# Nanobody design against an HPr family protein

The target was a phosphotransferase system HPr family protein from Desulfomonile tiedjei.

Target sequence: MILNYELLETKLTVSNELGLHARVATMMVQAMQNYSSQVTLVKDGVEVDARSVLGLLLLAATPGCEITVRAYGPDSEQAIQEISRLIQNEEPEKG

Starting nanobody, numbered sequentially along the chain: EVQLVESGGGVVQPGGSLRLSCVASRIDVSDVSMAWYRQTPGNQRDWLATILLSDRTSYADSVKGRFTVSRDNAKNTVYLQMNSLRPEDTALYYCRDGYAGYWGQGTLVTVSS

All structures and changes in binding described here were computed, and none was measured.

Trial 1. Thr50His+Arg56Asp changed CDR2, where Thr50 grazed target Glu6 and Leu7 and Arg56 had no stable contact. The variant was predicted to underperform the incumbent, the starting design. His50 packed against target Leu7, while Asp56 made no lasting contact. The added packing did not explain the loss, and the charge reversal could not be judged separately.

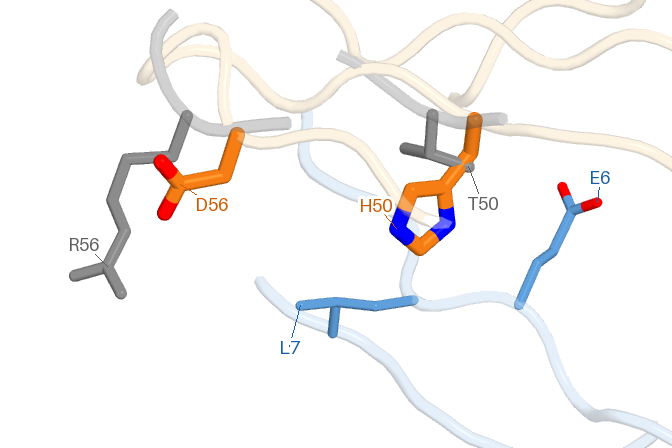
Thr50His+Arg56Asp near target Glu6 and Leu7, with old side chains gray, new ones orange and target residues blue. Each close-up shows one of several predicted models, with close polar atoms joined by dashes; the text goes by what most predictions agree on, which may be fewer bonds.

Trial 2. Asp28Thr+Thr50His replaced a CDR1 residue with no stable contact, along with the threonine beside target Glu6 and Leu7. The model expected diminished binding, and the incumbent stayed. Thr28 remained uninvolved, His50 only brushed target Leu7, and binder Leu53 gained packing on target Thr68. These contacts offered no clear cause.

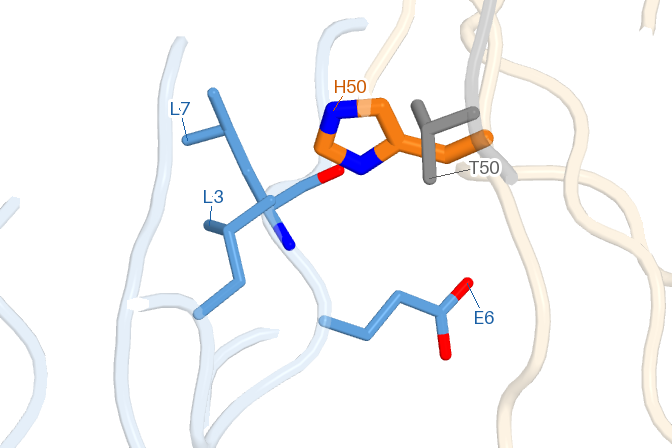
Thr50His beside target Leu3, Glu6 and Leu7.

Trial 3. Thr50His+Thr57Pro combined the same histidine substitution with one at CDR2's Thr57, which had no steady contact. The pair strengthened predicted binding and became the incumbent. His50 now packed against target Glu6 and Leu7 and hydrogen-bonded to the Leu7 backbone, while Pro57 made no stable contact. Proline restricts the backbone and may have helped position the histidine, which had formed no such bond with its earlier partners.

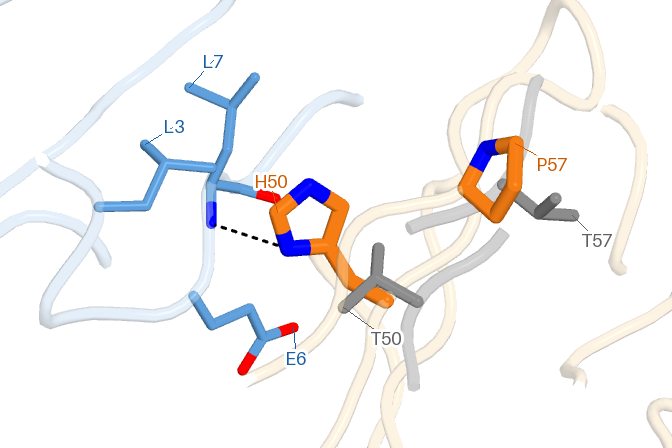
Thr50His+Thr57Pro with target Leu3, Glu6 and Leu7.

Trial 4. Ser54His+Gly101Phe altered two marginal contacts: CDR2's Ser54 with target Glu9, and CDR3's Gly101 with target Glu77. The computed call was far worse, and the pair was dropped. No reliable bound structure emerged. Either ring may have been too large for a site previously occupied by a small residue.

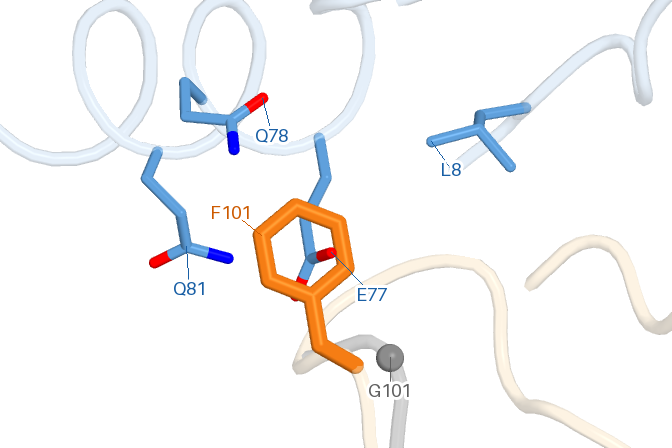
Gly101Phe overlaid on the incumbent's pose, near target Leu8, Glu77, Gln78 and Gln81.

Trial 5. His50Thr+Leu53Ile reverted the histidine that bonded to target Leu7 and replaced a CDR2 leucine that packed on target Glu9 and bonded to it through its own backbone. The variant was predicted to fall far short of the incumbent. Ile53 kept that bond and extended its packing to target Thr10 and Lys11, but Thr50 only skimmed Glu6 and Leu7. Losing the histidine's contacts probably contributed, and isoleucine's branching near the backbone may also have fitted poorly.

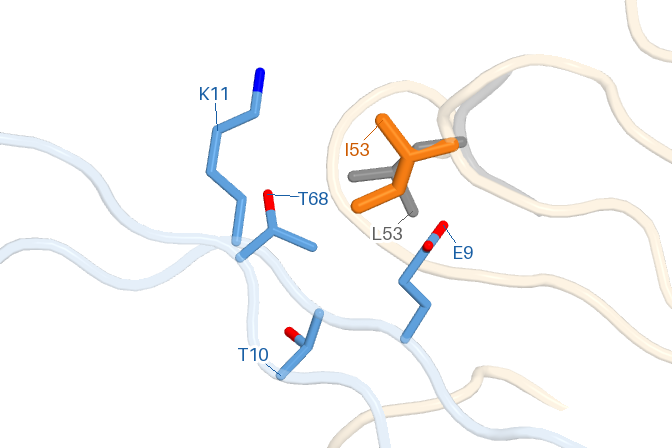
Leu53Ile with target Glu9, Thr10, Lys11 and Thr68.

Trial 6. Tyr99Leu+Ala100Arg changed CDR3. Tyr99 packed against target Thr10, Leu12, Ile80, Gln81 and Ser84, with a hydrogen bond to Ser84 and another from its backbone to Gln81; Ala100 grazed target Glu77 and Gln81. The model expected greatly diminished binding, so neither substitution was kept. Leu99 retained only the Thr10 packing and the backbone bond, and Arg100 formed no salt bridge with Glu77. Leucine seemed a poor fit for this patch, although the arginine may have shared responsibility.

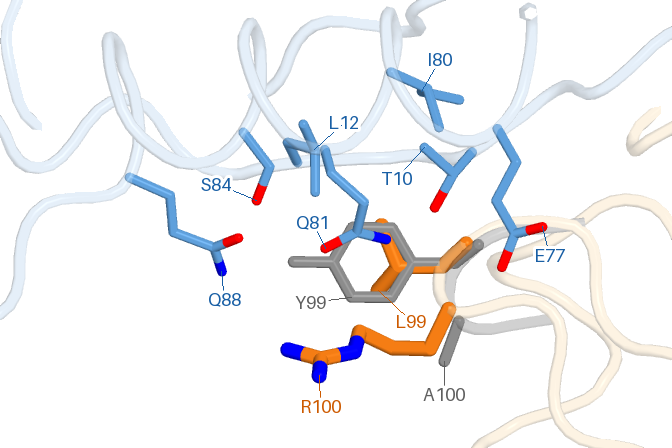
Tyr99Leu+Ala100Arg with target Thr10, Leu12, Glu77, Ile80, Gln81 and Ser84.

Trial 7. His50Thr+Tyr99Phe removed the histidine bonded to target Leu7 and the hydroxyl of the tyrosine bonded to target Ser84. Predicted binding weakened, and the incumbent stayed. Phe99 preserved the ring's packing and the backbone bond to target Gln81 but lost the Ser84 bond, while Thr50 again made only slight contact. Either loss could have mattered. With the same reversion present, the setback was smaller than in trial 5, suggesting that Phe99 was better tolerated than Ile53.

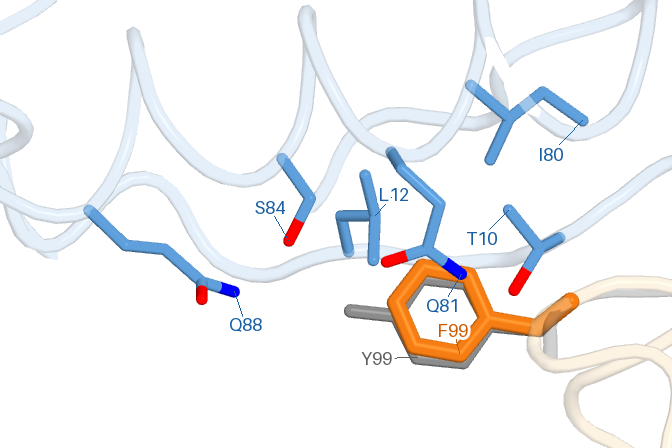
Tyr99Phe with target Thr10, Leu12, Ile80, Gln81 and Ser84.

Trial 8. Ser33Lys+His50Thr paired that reversion with a change at CDR1's Ser33, which packed on target Glu9 and bonded to its backbone through both main chain and side chain. The predicted result was far worse, and the variant was discarded. The model could not place it with confidence. Other Thr50 variants had kept a pose, which pointed toward lysine: despite a charge complementary to Glu9, it was probably too long for this close backbone pairing.

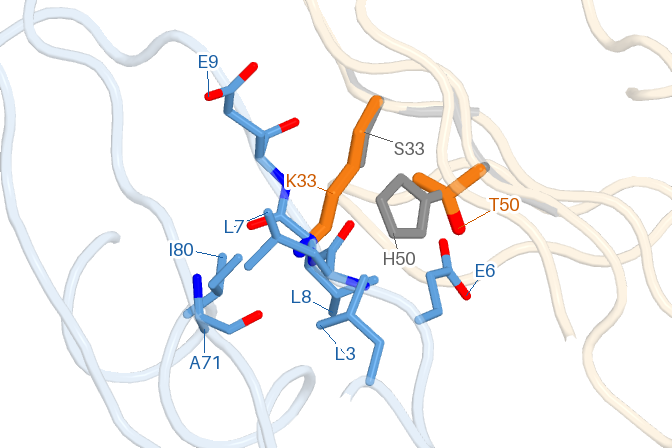
Ser33Lys+His50Thr overlaid on the incumbent's pose, with target Glu6, Leu7, Leu8 and Glu9.

Trial 9. Ser33Trp+Leu53His replaced two residues that each packed on and hydrogen-bonded to target Glu9. The variant was predicted to underperform the incumbent by a wide margin. Its binding pose was uncertain. Tryptophan, like lysine, may have crowded the serine's site, although His53 could also have disturbed the fit against this target strand.

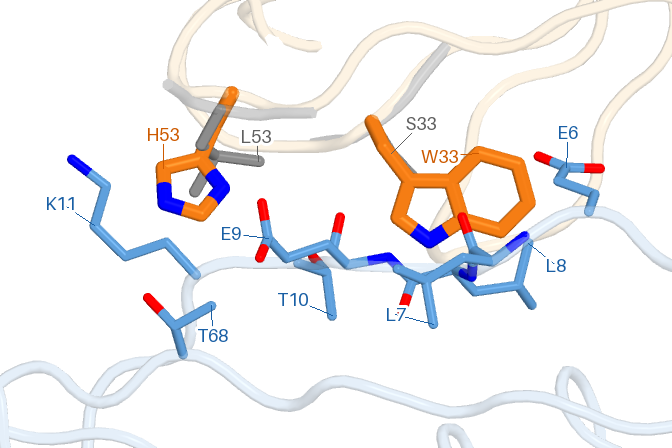
Ser33Trp+Leu53His overlaid on the incumbent's pose, along target Glu6 through Lys11 and Thr68.

Trial 10. Val32Ile+Tyr99Arg changed a CDR1 valine lightly touching target Glu9 and Thr10, and the tyrosine spanning target Thr10 and the Ile80 region. The model expected much poorer binding, and the pair was rejected. No dependable complex was obtained. A flexible, charged arginine may have suited that partly nonpolar patch badly, or the larger Ile32 may have displaced CDR1.

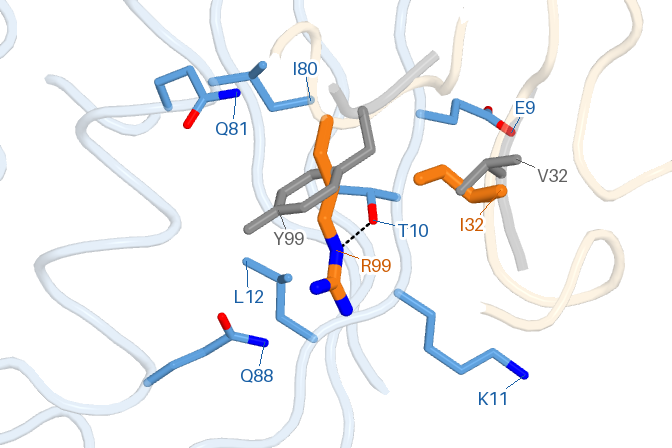
Val32Ile+Tyr99Arg with target Glu9, Thr10, Lys11, Leu12, Ile80 and Gln81.

Trial 11. Asp31His+His50Arg replaced the histidine bonded to target Leu7 and a CDR1 aspartate that held target Lys11 through packing, a salt bridge and a backbone hydrogen bond. Predicted binding weakened sharply, leaving the incumbent in place. The variant had no trustworthy pose. Removing the negative charge opposite Lys11 was a plausible cause, as was exchanging a compact ring for a long arginine.

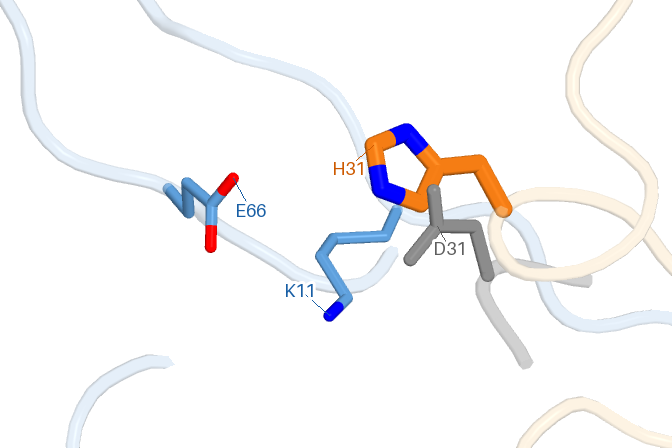
Asp31His near target Lys11 and Glu66.

Trial 12. Leu53Thr+Tyr99Leu changed the leucine lying on target Glu9 and the tyrosine reaching from target Thr10 to Ser84. The computed verdict was far worse, and neither was retained. The model settled on no convincing pose. Threonine offered less nonpolar surface, and Leu99 had packed sparsely in trial 6, so both sites may have suffered.

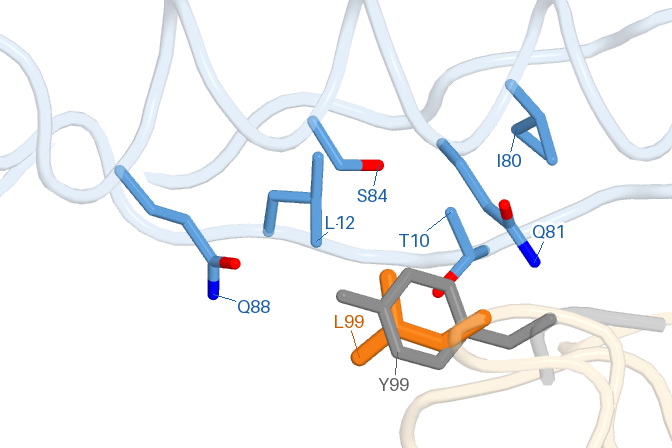
Tyr99Leu with target Thr10, Leu12, Ile80, Gln81 and Ser84.

Trial 13. Ser58Gly+Ala100Asn altered CDR2's Ser58, which skimmed target Leu3, and CDR3's Ala100, which skimmed target Glu77 and Gln81. The variant was predicted to outperform the incumbent and replaced it. Gly58 remained marginal and Asn100 had no stable contact. Binder Ser33 gained packing on target Leu8, but binder Asp31 and Tyr99 lost packing on target Lys11 and Leu12, respectively, and binder Arg56 approached the like-charged target Arg70. These mixed shifts did not explain the gain.

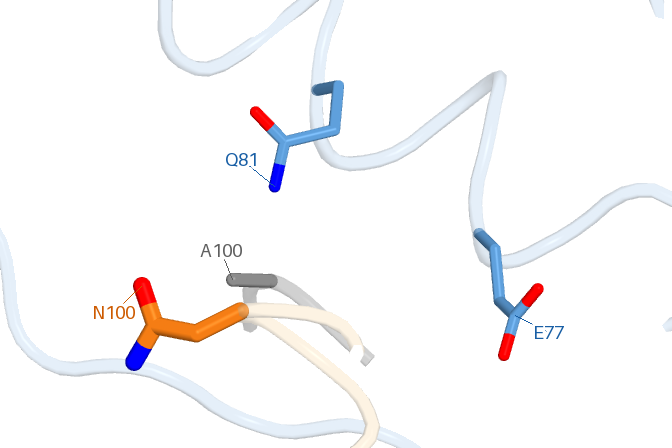
Ala100Asn near target Glu77 and Gln81.

Trial 14. Leu52Ala+Gly98Ala replaced a CDR2 leucine packed against target Leu7 and Glu9, and a CDR3 glycine grazing target Glu6, Leu8 and Glu77. The model expected severely diminished binding, and the incumbent stayed. No pose was well supported. Ala52 probably left a packing gap, while Ala98 may have crowded the interface or restricted the loop.

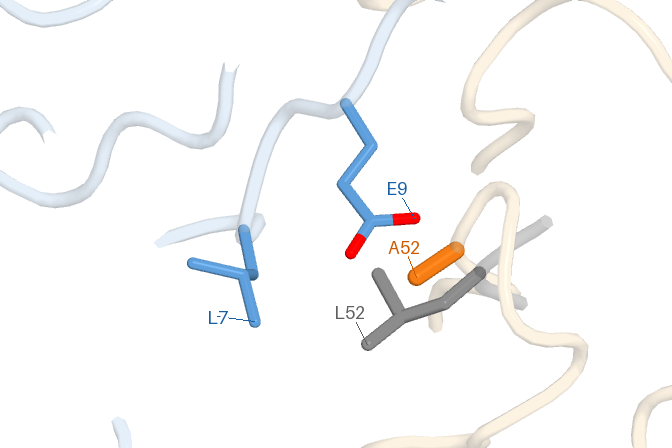
Leu52Ala overlaid on the incumbent's pose, beside target Leu7 and Glu9.

Trial 15. Val32Thr+Arg96Tyr changed the valine at the edge of target Glu9 and Thr10, and the CDR3 arginine salt-bridged to target Glu77. The pair greatly weakened predicted binding and was dropped. The model again found no reliable arrangement. Tyrosine could not supply a positive charge near target Glu6 and Glu77, a likely cost, although the more polar Thr32 was not tested alone.

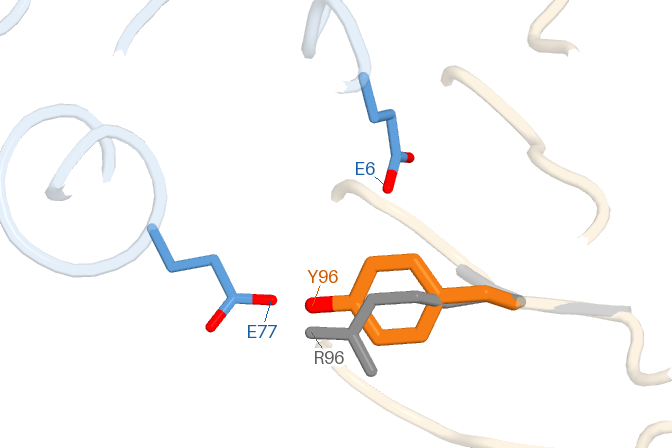
Arg96Tyr overlaid on the incumbent's pose, near target Glu6 and Glu77.

Trial 16. Arg96Lys+Tyr99Pro replaced that same arginine and the tyrosine, which now packed on target Thr10, Ile80, Gln81 and Ser84. The computed call was better, and the variant became the incumbent. Lys96 formed salt bridges with both target Glu6 and Glu77. Pro99 lost the Ser84 hydrogen bond but kept the backbone bond to Gln81 and packed on target Glu9, Thr10 and Ile80. Binder Arg56 also no longer lay close to target Arg70. The added salt bridge and a stiffer CDR3 may have outweighed the loss of the aromatic ring, though neither substitution was isolated.

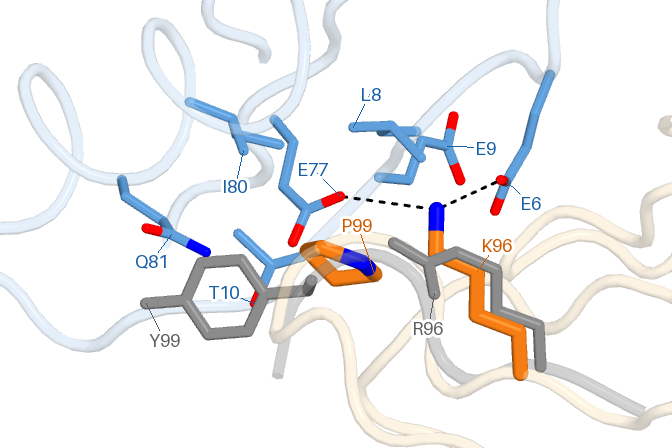
Arg96Lys+Tyr99Pro with target Glu6, Leu8, Glu9, Thr10, Glu77, Ile80 and Gln81.

The best design carried Thr50His+Thr57Pro+Ser58Gly+Arg96Lys+Tyr99Pro+Ala100Asn. It was predicted to bind far better than the start, with a confidently modelled interface.

Final nanobody: EVQLVESGGGVVQPGGSLRLSCVASRIDVSDVSMAWYRQTPGNQRDWLAHILLSDRPGYADSVKGRFTVSRDNAKNTVYLQMNSLRPEDTALYYCKDGPNGYWGQGTLVTVSS

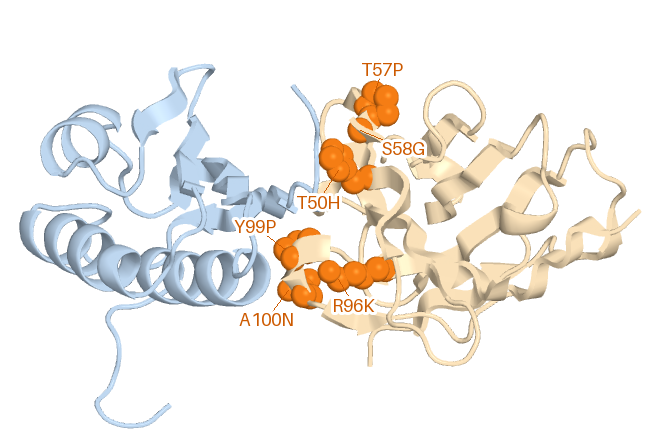
The final complex, with the target pale blue, the binder pale orange and side chains that differ from the start as orange spheres.

The predictions favored a binder that followed the target's loop and strand from Glu6 to Lys11. Binder position 33 appeared to need a small hydrogen-bonding residue against the target Glu9 backbone, with leucines at 52 and 53 packing alongside. His50, in the company of Pro57, engaged the target Leu7 backbone, while framework Tyr37 and Trp47, never varied, held target Glu6. The favored charges were negative at binder 31, opposite target Lys11, and positive at binder 96, between target Glu6 and Glu77. At binder 99, a ring reaching target Thr10 and Ile80 fared best: tyrosine, or proline when paired with Lys96.

The predictions argued against bulk at binder positions 33, 54 and 101, trimming Leu52, removing either salt-bridging charge, and leucine or arginine at 99. Because every trial changed a pair of residues, these preferences were inferences and may depend on the accompanying substitution.